# Side-chain changes in a nanobody modelled against a bacterial nucleotidyltransferase domain protein

The target was a bacterial nucleotidyltransferase domain protein: MTSQPRIPIDHAALAALCRRWHIAELSLFGSVLRDDFGPDSDVDVLIRFEPGRTPGWEIVDLGDELSALFGGRRVDIVNPRYLDKRLRERVLGSAVVQYEGSHAA

The starting binder was this nanobody, numbered sequentially along its chain: QVQLVESVGGLVQPGDSLRLSCAASGPSIDNYVFAWFRQVPGKEREFVSHISVSGYGQYADSVEGRFTISRDSAKRTVYLQMNTLAPEDTAAYYCAAVNMARHVTRDEEGRISWGQGTLVTVSS

Predicted starting complex, target first:
């Protein structure tokens, strides 16, 4: 049905990380979902933050934490809010959700 | 270590637009996140925007919807398009680059590079 990530994912650790960073939804997209994913490939991550919780420069620290979780690979963080319209449709259409937070009241 | 040089800023009127550029020289910039910061005298530097390695931008709440960050890999240049400028946007604007290569630690010399800054003044 859908592409599967080409890396092992500790979903419990990922969920804990997402809660600490106030992430509403985290998805993978790009080469990590394809057969051409290789040892030097980056991990492209689509992140939607809870309203009012988007980090500023601290996003570098988030990237470092995600990198550690994904075997030390470089992680490229993308906020879907700021994707250009044409690219947004392609990226969102291919992304695979790895974490979705509870919608608390 | 990347060397960063910002374009000349300017004096503008409220509501005007201004585009800053930041030329990067030195080793390959493919592994770098780029950012813009600003500083009002007497205050700490404030985050404005950053652009990911793949070219996706993010913004501080104070500039969202008005500012756009972009990069041109062929020209090795990062841009900040500033629209609807207001007097509170008056500041020295700094370009910054962060090396995101796999084994570079936060403590590594040269992980963060800064430009010398450029003044933007929005008349009141």
């Amino acid at each position: 049905m859908t592409s599967q990530p080409r890396i092992p994912i500790d979903h419990a650790a990922l969920a804990a990380l997402c809660r600490r960073w106030h992430i509403a939804e985290l998805s993978l997209f790009g080469s990590v979902l394809r057969d051409d994913f290789g040892p030097d490939s980056d991990v492209d991550v689509l992140i939607r933050f809870e309203p009012g919780r988007t980090p500023g420069w601290e996003i570098v620290d988030l990237g470092d934490e995600l990198s550690a979780l994904f075997g030390g690979r470089r992680v490229d963080i993308v906020n879907p809010r700021y994707l250009d319209k044409r690219l947004r449709e392609r990226v969102l259409g291919s992304a695979v959700v790895q974490y979705e937070g509870s919608h608390a009241a | 270590q990347v060397q960063l040089v910002e374009s000349v800023g300017g004096l503008v009127q409220p509501g005007d637009s201004l585009r800053l550029s930041c030329a990067a020289s030195g080793p390959s910039i493919d592994n770098y996140v780029f950012a813009w910061f600003r500083q009002v005298p007497g205050k700490e530097r404030e985050f404005v925007s950053h652009i990911s390695v793949s070219g996706y931008g993010q913004y501080a709440d104070s500039v969202e919807g008005r500012f756009t960050i972009s990069r041109d890999s062929a020209k090795r240049t990062v841009y900040l398009q500033m629209n609807t400028l207001a007097p509170e946007d008056t500041a020295a604007y700094y370009c910054a680059a962060v090396n995101m290569a796999r084994h570079v630690t936060r403590d590594e010399e040269g992980r963060i590079s800064w430009g010398q800054g450029t003044l933007v003044t929005v008349s009141s």

All structures and effects on binding reported here came from computation, not from experiment.

## 1. D30E/R111D

With D30E/R111D engineered into the starting binder, the target was predicted to find it a looser partner. Binder Asp30 in CDR1 had only grazed target Arg74, whereas Arg111 in CDR3 had formed a salt bridge with target Asp64. The variant could not be placed reliably. An acid facing Asp64 would plausibly be repelled, although neither change was tested alone.

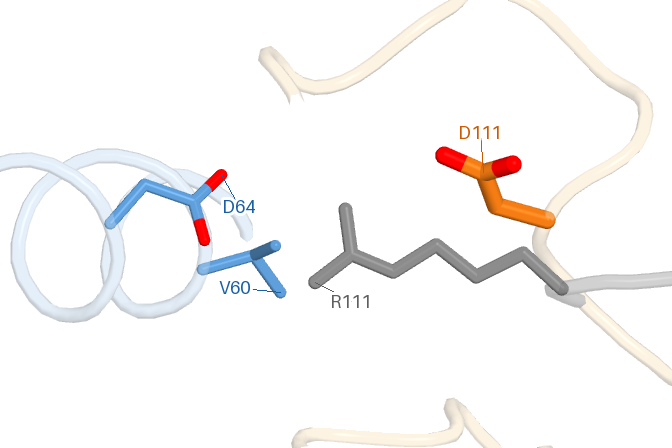
R111D beside target Val60 and Asp64, with the old side chain gray, the new one orange and target residues blue. Dashes in these pictures mark polar contacts in a single prediction; the description keeps to bonds found in a majority of the models.

## 2. R102L

For R102L, predicted affinity declined from that of the current lead, still the starting design. Binder Arg102 in CDR3 had lain against target Gly72 and Arg73 and hydrogen-bonded to the Gly72 backbone. Leucine left the pose uncertain. It removed a like charge near Arg73, but the hydrogen bond and long reach of arginine may have mattered more.

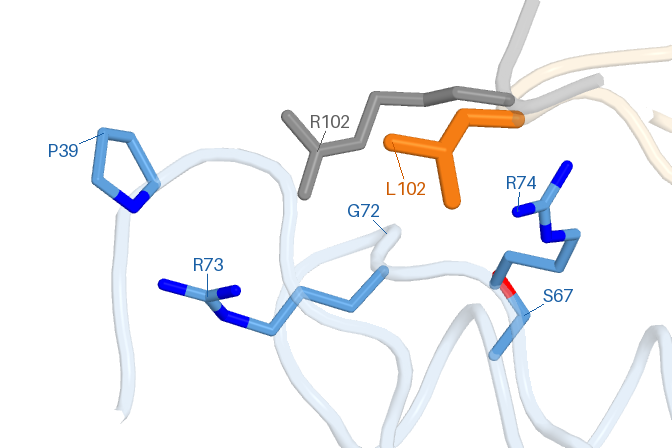
R102L near target Pro39, Gly72, Arg73 and Arg74.

## 3. V53L

Modelled binding by the V53L variant resembled that of the current lead, so valine stayed. Both CDR2 residues rested against target Arg74 and made a backbone hydrogen bond to target Asp76. That bond does not depend on the side chain, and the extra carbon found no new partner.

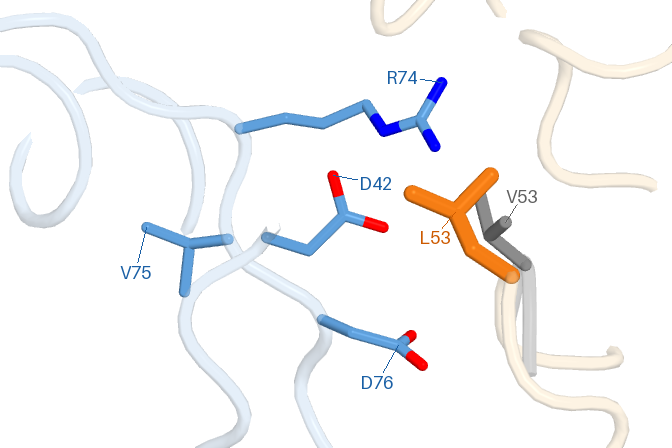
V53L beside target Arg74 and Asp76.

## 4. R102Y/R106F

Swapping in R102Y/R106F gave a weaker predicted binder. These CDR3 arginines had supplied, respectively, the hydrogen bond to target Gly72 and a salt bridge to target Asp61. No dependable pose emerged with the aromatic rings, which probably could not replace such polar links, but the blame could not be divided.

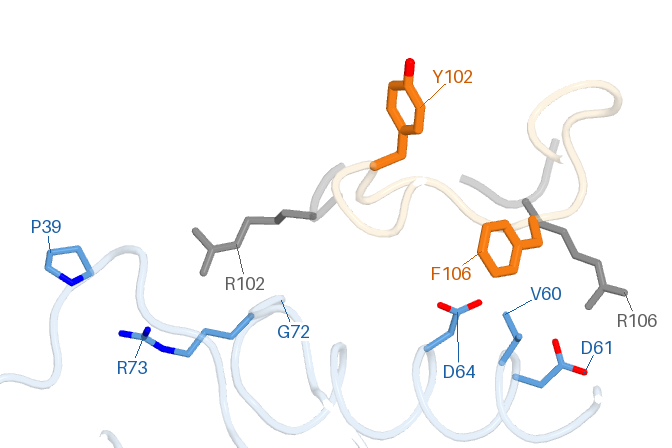
R102Y/R106F near target Asp61, Gly72 and Arg73, with the variant laid onto the earlier design's pose.

## 5. S52Y/V98Y

With S52Y/V98Y introduced, the nanobody was expected to be a looser partner. Binder Ser52 in CDR2 had hydrogen-bonded to Asp76 on a target strand, and Val98 in CDR3 had met Trp57 on a target helix. The variant's placement was uncertain. Either tyrosine may have been too large for a site previously holding a compact residue.

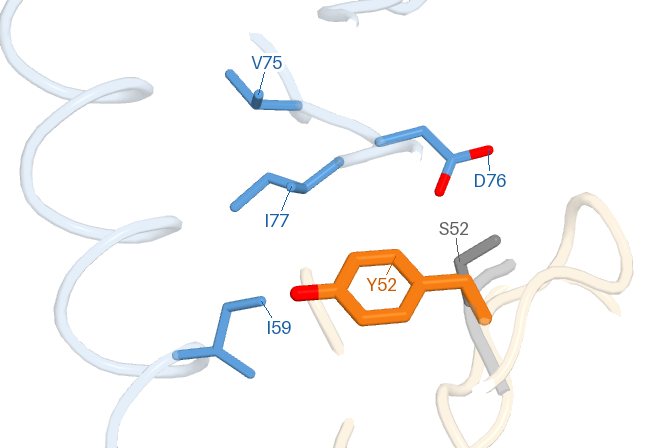
S52Y near target Ile59, Asp76 and Ile77.

## 6. Y56F

Predicted affinity with Y56F improved on the current lead, and the change was carried forward. Binder Tyr56 in CDR2 had sat against target Phe29, Val78 and Leu83. Phenylalanine kept Val78 and Leu83, while binder Gln58 gained a hydrogen bond to the backbone of target Ile77. This nonpolar patch probably suited a ring without a hydroxyl, which is costly to bury unpaired.

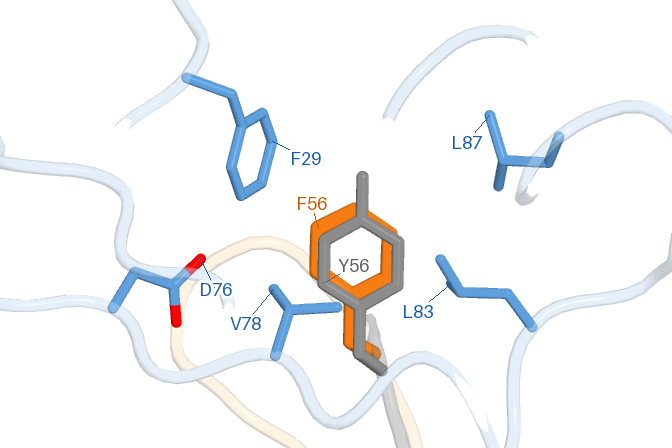
Y56F among target Phe29, Val78, Leu83 and Leu87.

## 7. S54R/V98E

Computed binding by the S54R/V98E variant trailed that of the current lead. Binder Ser54 in CDR2 had hydrogen-bonded to target Asp76 through both backbone and side chain, and binder Val98 had touched target Trp57. The new pose was unreliable. A carboxylate against tryptophan seemed the likelier liability, although the bulk of arginine could also have interfered.

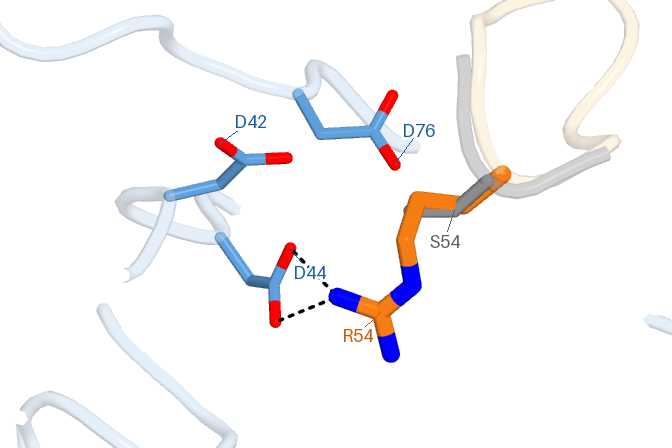
S54R near target Asp42, Asp44 and Asp76.

## 8. E108R

Swapping in E108R left the nanobody modelled as binding much like the current lead, and the change was not kept. Binder Glu108 in CDR3 had no consistent target contact. Arginine reached target Trp57 and Val60 and formed a salt bridge with target Asp61. These contacts did not explain the unchanged outcome, though immobilising a flexible side chain may have offset them.

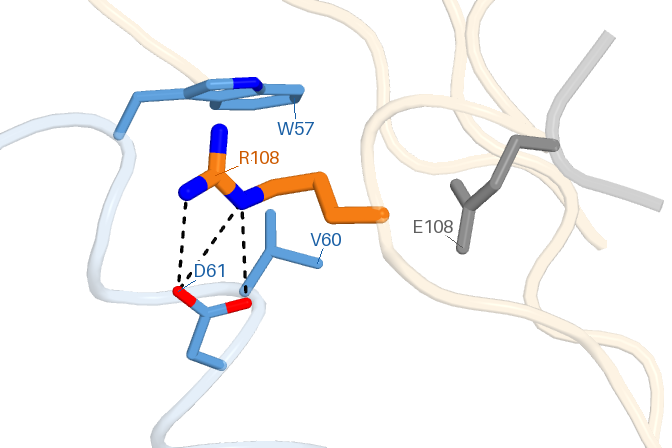
E108R near target Trp57, Val60 and Asp61, with the old binder laid onto the new pose.

## 9. Y59F

With Y59F in place, the target was predicted to find the binder an essentially unchanged partner, so tyrosine remained. Either CDR2 ring lay against target Tyr82 and kept a backbone hydrogen bond to it. The hydroxyl thus appeared dispensable, even though hydrogen bonds from the binder's Ser54 backbone and Gln58 to the target strand lapsed.

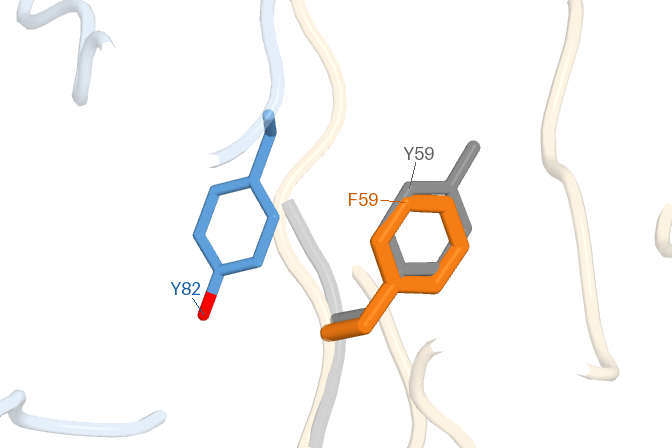
Y59F beside target Tyr82.

## 10. A35W

For A35W, predicted affinity fell far below that of the current lead. Binder Ala35 in CDR1 had touched target Trp57, as had the nearby framework residue Phe37. With tryptophan, no credible arrangement of the complex was found. The small alanine probably left room for the target's ring, and a second indole would have competed for that space.

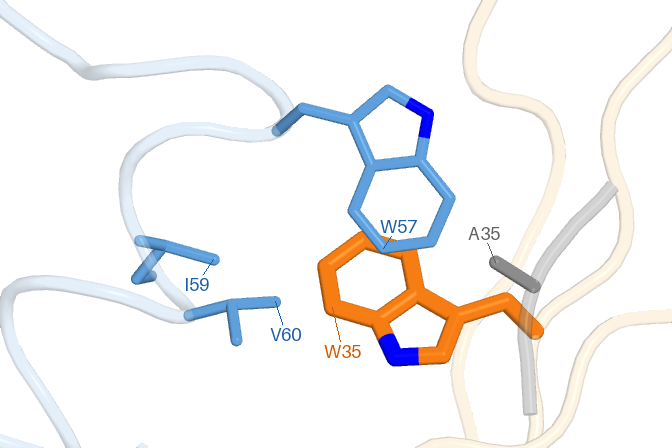
A35W near target Trp57, Ile59 and Val60.

## 11. F56Y/G57R

Modelled binding by the F56Y/G57R variant fell short of the current lead. In CDR2, the restored Tyr56 touched target Phe29, Val78 and Leu87, while Arg57, like the glycine before it, only brushed target Tyr82. Binder Trp114 reached target Trp57, but binder Phe47 lost it, and the binder's Tyr59 hydrogen bond and Glu64 salt bridge, to target Tyr82 and Arg81 respectively, disappeared. Step 6 suggested that the returning hydroxyl contributed; the part played by arginine was unresolved.

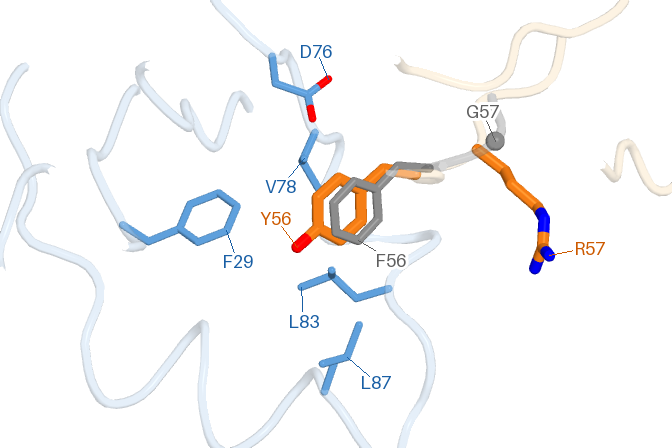
F56Y/G57R with target Phe29, Val78, Leu83 and Leu87.

## 12. D30S/Q58D

Swapping in D30S/Q58D produced a weaker binder in the model. Binder Ser30 gave up a marginal contact with target Arg74. In CDR2, Asp58 stayed against target Tyr82 but exchanged glutamine's hydrogen bond to the target Ile77 backbone for one to Asn79. Nonpolar contacts were both gained and lost elsewhere. The shorter, charged side chain may have fitted poorly, but its effect was not isolated.

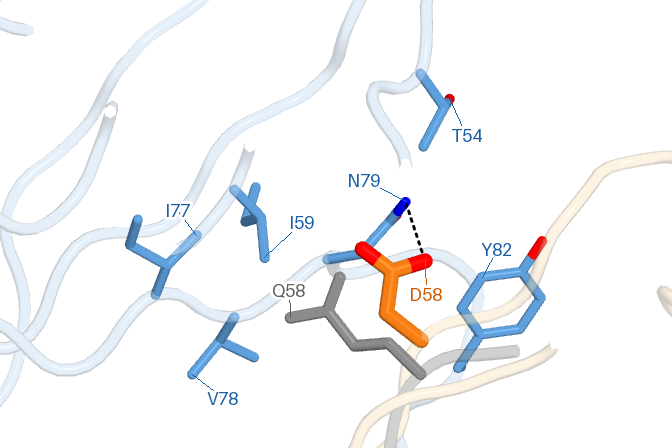
Q58D near target Ile77, Asn79 and Tyr82.

## 13. S52T

With S52T built in, the nanobody was predicted to hold the target more loosely. Binder Ser52 had hydrogen-bonded to target Asp76, whereas threonine made only glancing contact with Asp76 and Ile77. Its branching methyl group may have turned the hydroxyl away, and new contacts by binder Phe56, Gln58 and Val98 apparently did not compensate.

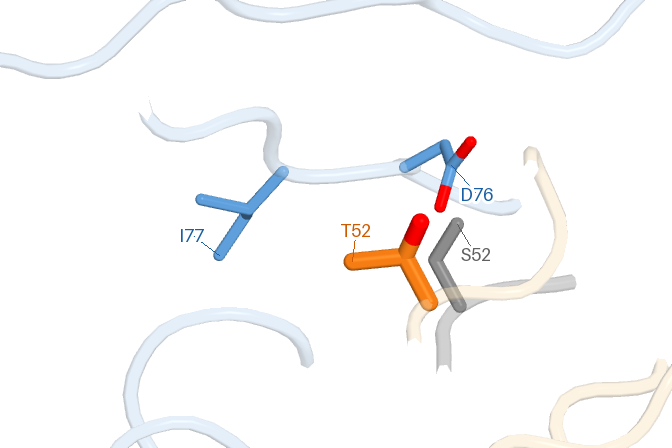
S52T beside target Asp76 and Ile77.

## 14. R102Q/R111G

Predicted affinity with R102Q/R111G dropped sharply from the current lead. In that design, binder Arg102 lay along target Arg73 and hydrogen-bonded to the backbone of target Pro39, while binder Arg111 paired with target Asp64. The variant had no trustworthy pose. Glutamine is shorter than arginine and glycine cannot form a salt bridge, so CDR3 may have lost its hold at both places.

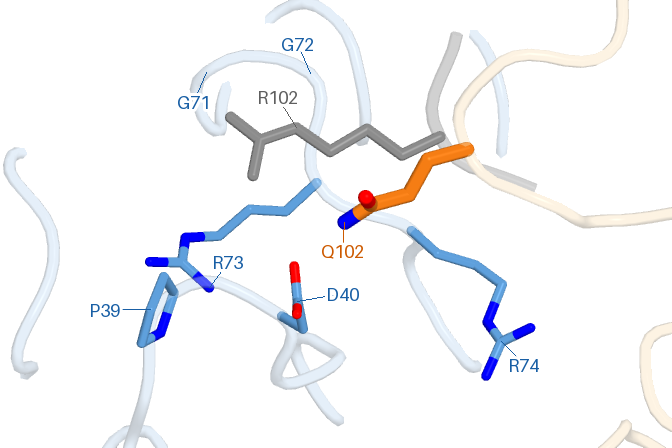
R102Q near target Pro39, Gly72 and Arg73.

## 15. V33I/V98A

Computed binding by the V33I/V98A variant far surpassed that of the current lead, and both changes were carried forward. The binder's valines, in CDR1 and CDR3, had each touched target Trp57. Ile33 and Ala98 kept that contact and added target Val60, which binder Met100 also reached, although binder Gln58 lost its bond to target Ile77. Enlarging one side chain while trimming the other may have seated the target helix more snugly. Neither change could be credited alone.

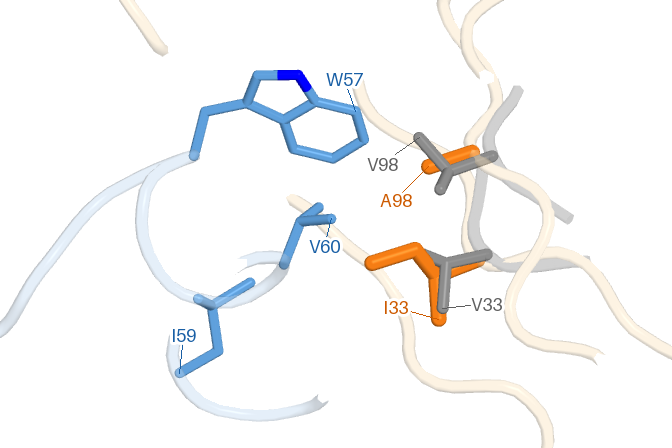
V33I/V98A against target Trp57, Ile59 and Val60.

## 16. Y59K

Swapping in Y59K weakened predicted binding. Binder Tyr59 had rested against target Tyr82 and made a backbone hydrogen bond to it. Lysine scarcely reached that residue, and binder Glu64 lost contact with it too. Since phenylalanine had been tolerated in step 9, the aromatic ring was probably what this position needed.

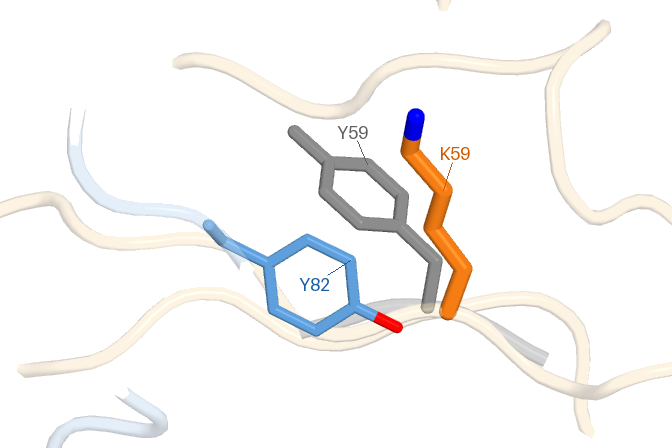
Y59K beside target Tyr82.

## 17. S54K

With S54K introduced, the binder was expected to hold the target about as tightly as the current lead, and serine was retained. Lysine gave up serine's side-chain hydrogen bond to target Asp76, but lay against that residue, bonded to it through the backbone and formed a salt bridge with target Asp44. The exchange appeared roughly even, suggesting that positive charge here had not by itself caused the decline in step 7.

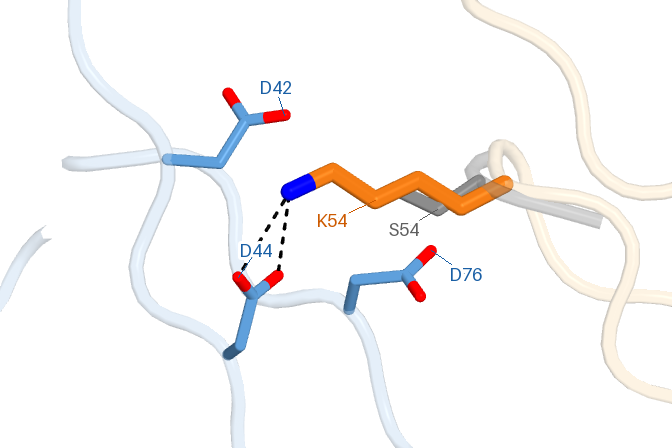
S54K near target Asp42, Asp44 and Asp76.

## 18. S52N

For S52N, predicted affinity rose above that of the current lead, and the change was adopted. Like serine, binder Asn52 hydrogen-bonded to target Asp76, but it also fitted against that residue and bonded to the backbone of target Ile77. Binder Phe56 additionally reached target Leu87. An amide, able both to donate and to accept, probably engaged this strand in a way that threonine and the bulky tyrosine could not.

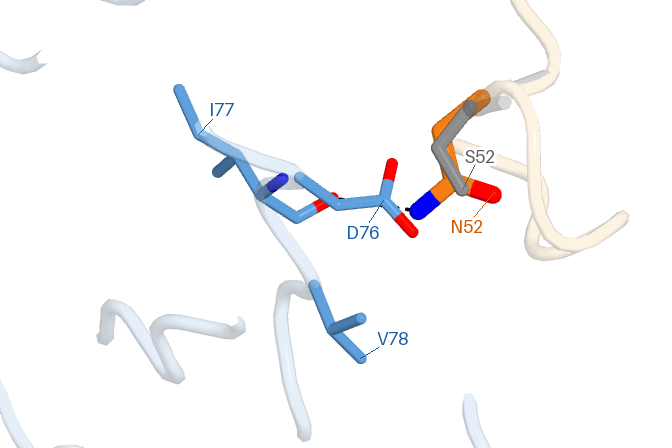
S52N beside target Asp76, Ile77 and Val78.

## 19. Q58Y

Modelled binding by the Q58Y variant trailed that of the current lead. Binder Gln58 had touched target Thr54 and Tyr82 and hydrogen-bonded to the backbone of target Pro55. Tyrosine preserved these interactions and spread onto target Pro55, Ile59 and Asn79, while binder Met100 lost target Val60. The contacts did not readily explain the decline, though the ring may have shifted the fit elsewhere.

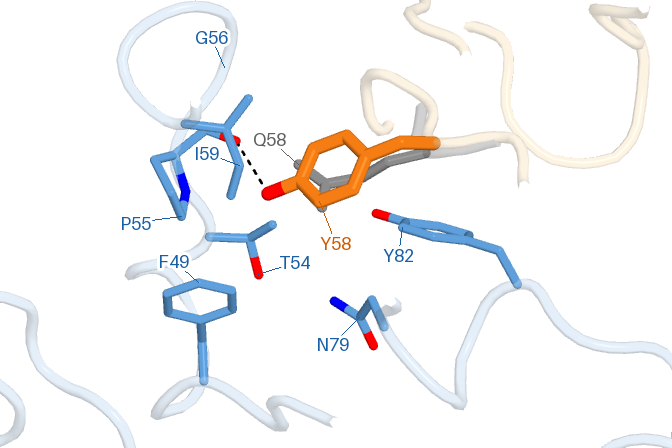
Q58Y among target Thr54, Pro55, Ile59, Asn79 and Tyr82.

## The resulting design and the target's preferences

The best design came from step 18 and combined V33I, S52N, Y56F and V98A. Its interface was modelled with confidence, and its predicted binding far exceeded that of the starting nanobody.

Its sequence was: QVQLVESVGGLVQPGDSLRLSCAASGPSIDNYIFAWFRQVPGKEREFVSHINVSGFGQYADSVEGRFTISRDSAKRTVYLQMNTLAPEDTAAYYCAAANMARHVTRDEEGRISWGQGTLVTVSS

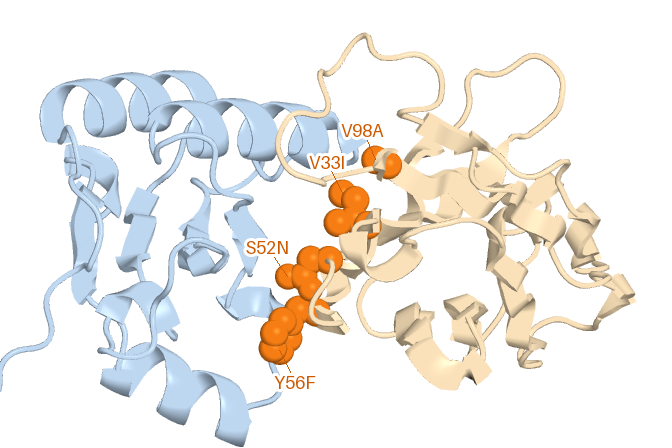
The whole final complex, with the target pale blue, the binder pale orange and side chains differing from the start as orange spheres.

The predictions favored a close nonpolar fit around target Trp57, Ile59 and Val60, provided by binder Ile33, Ala35, Phe37, Phe47, His50, Ala98 and Met100. The pairing of Ile33 with Ala98 gave the largest gain. Tryptophan at binder position 35 was strongly disfavored, and tyrosine or glutamate at 98 appeared only in variants that fared worse.

Along the target strand at Asp76 and Ile77, the models preferred compact hydrogen-bonding residues, notably binder Asn52, whereas threonine there was unfavorable. Binder positions 53 and 54 tolerated leucine and lysine, respectively, without benefit. Target Val78, Leu83 and Leu87 were best met by phenylalanine at binder position 56, and target Tyr82 by an aromatic ring at 59. Neither replacement tried for binder Gln58 gave a better design.

Around this core, binder Arg106 and Arg111 paired with target Asp61 and Asp64, binder Asp61 and Glu64 paired with target Arg81, and binder Arg102 bonded to the target's loop backbone. Every variant that removed one of these binder arginines was predicted to bind more weakly, although only Arg102 was changed alone. The predictions therefore favored keeping these polar links and refining the fit with modest changes, while avoiding bulk added merely to enlarge the interface.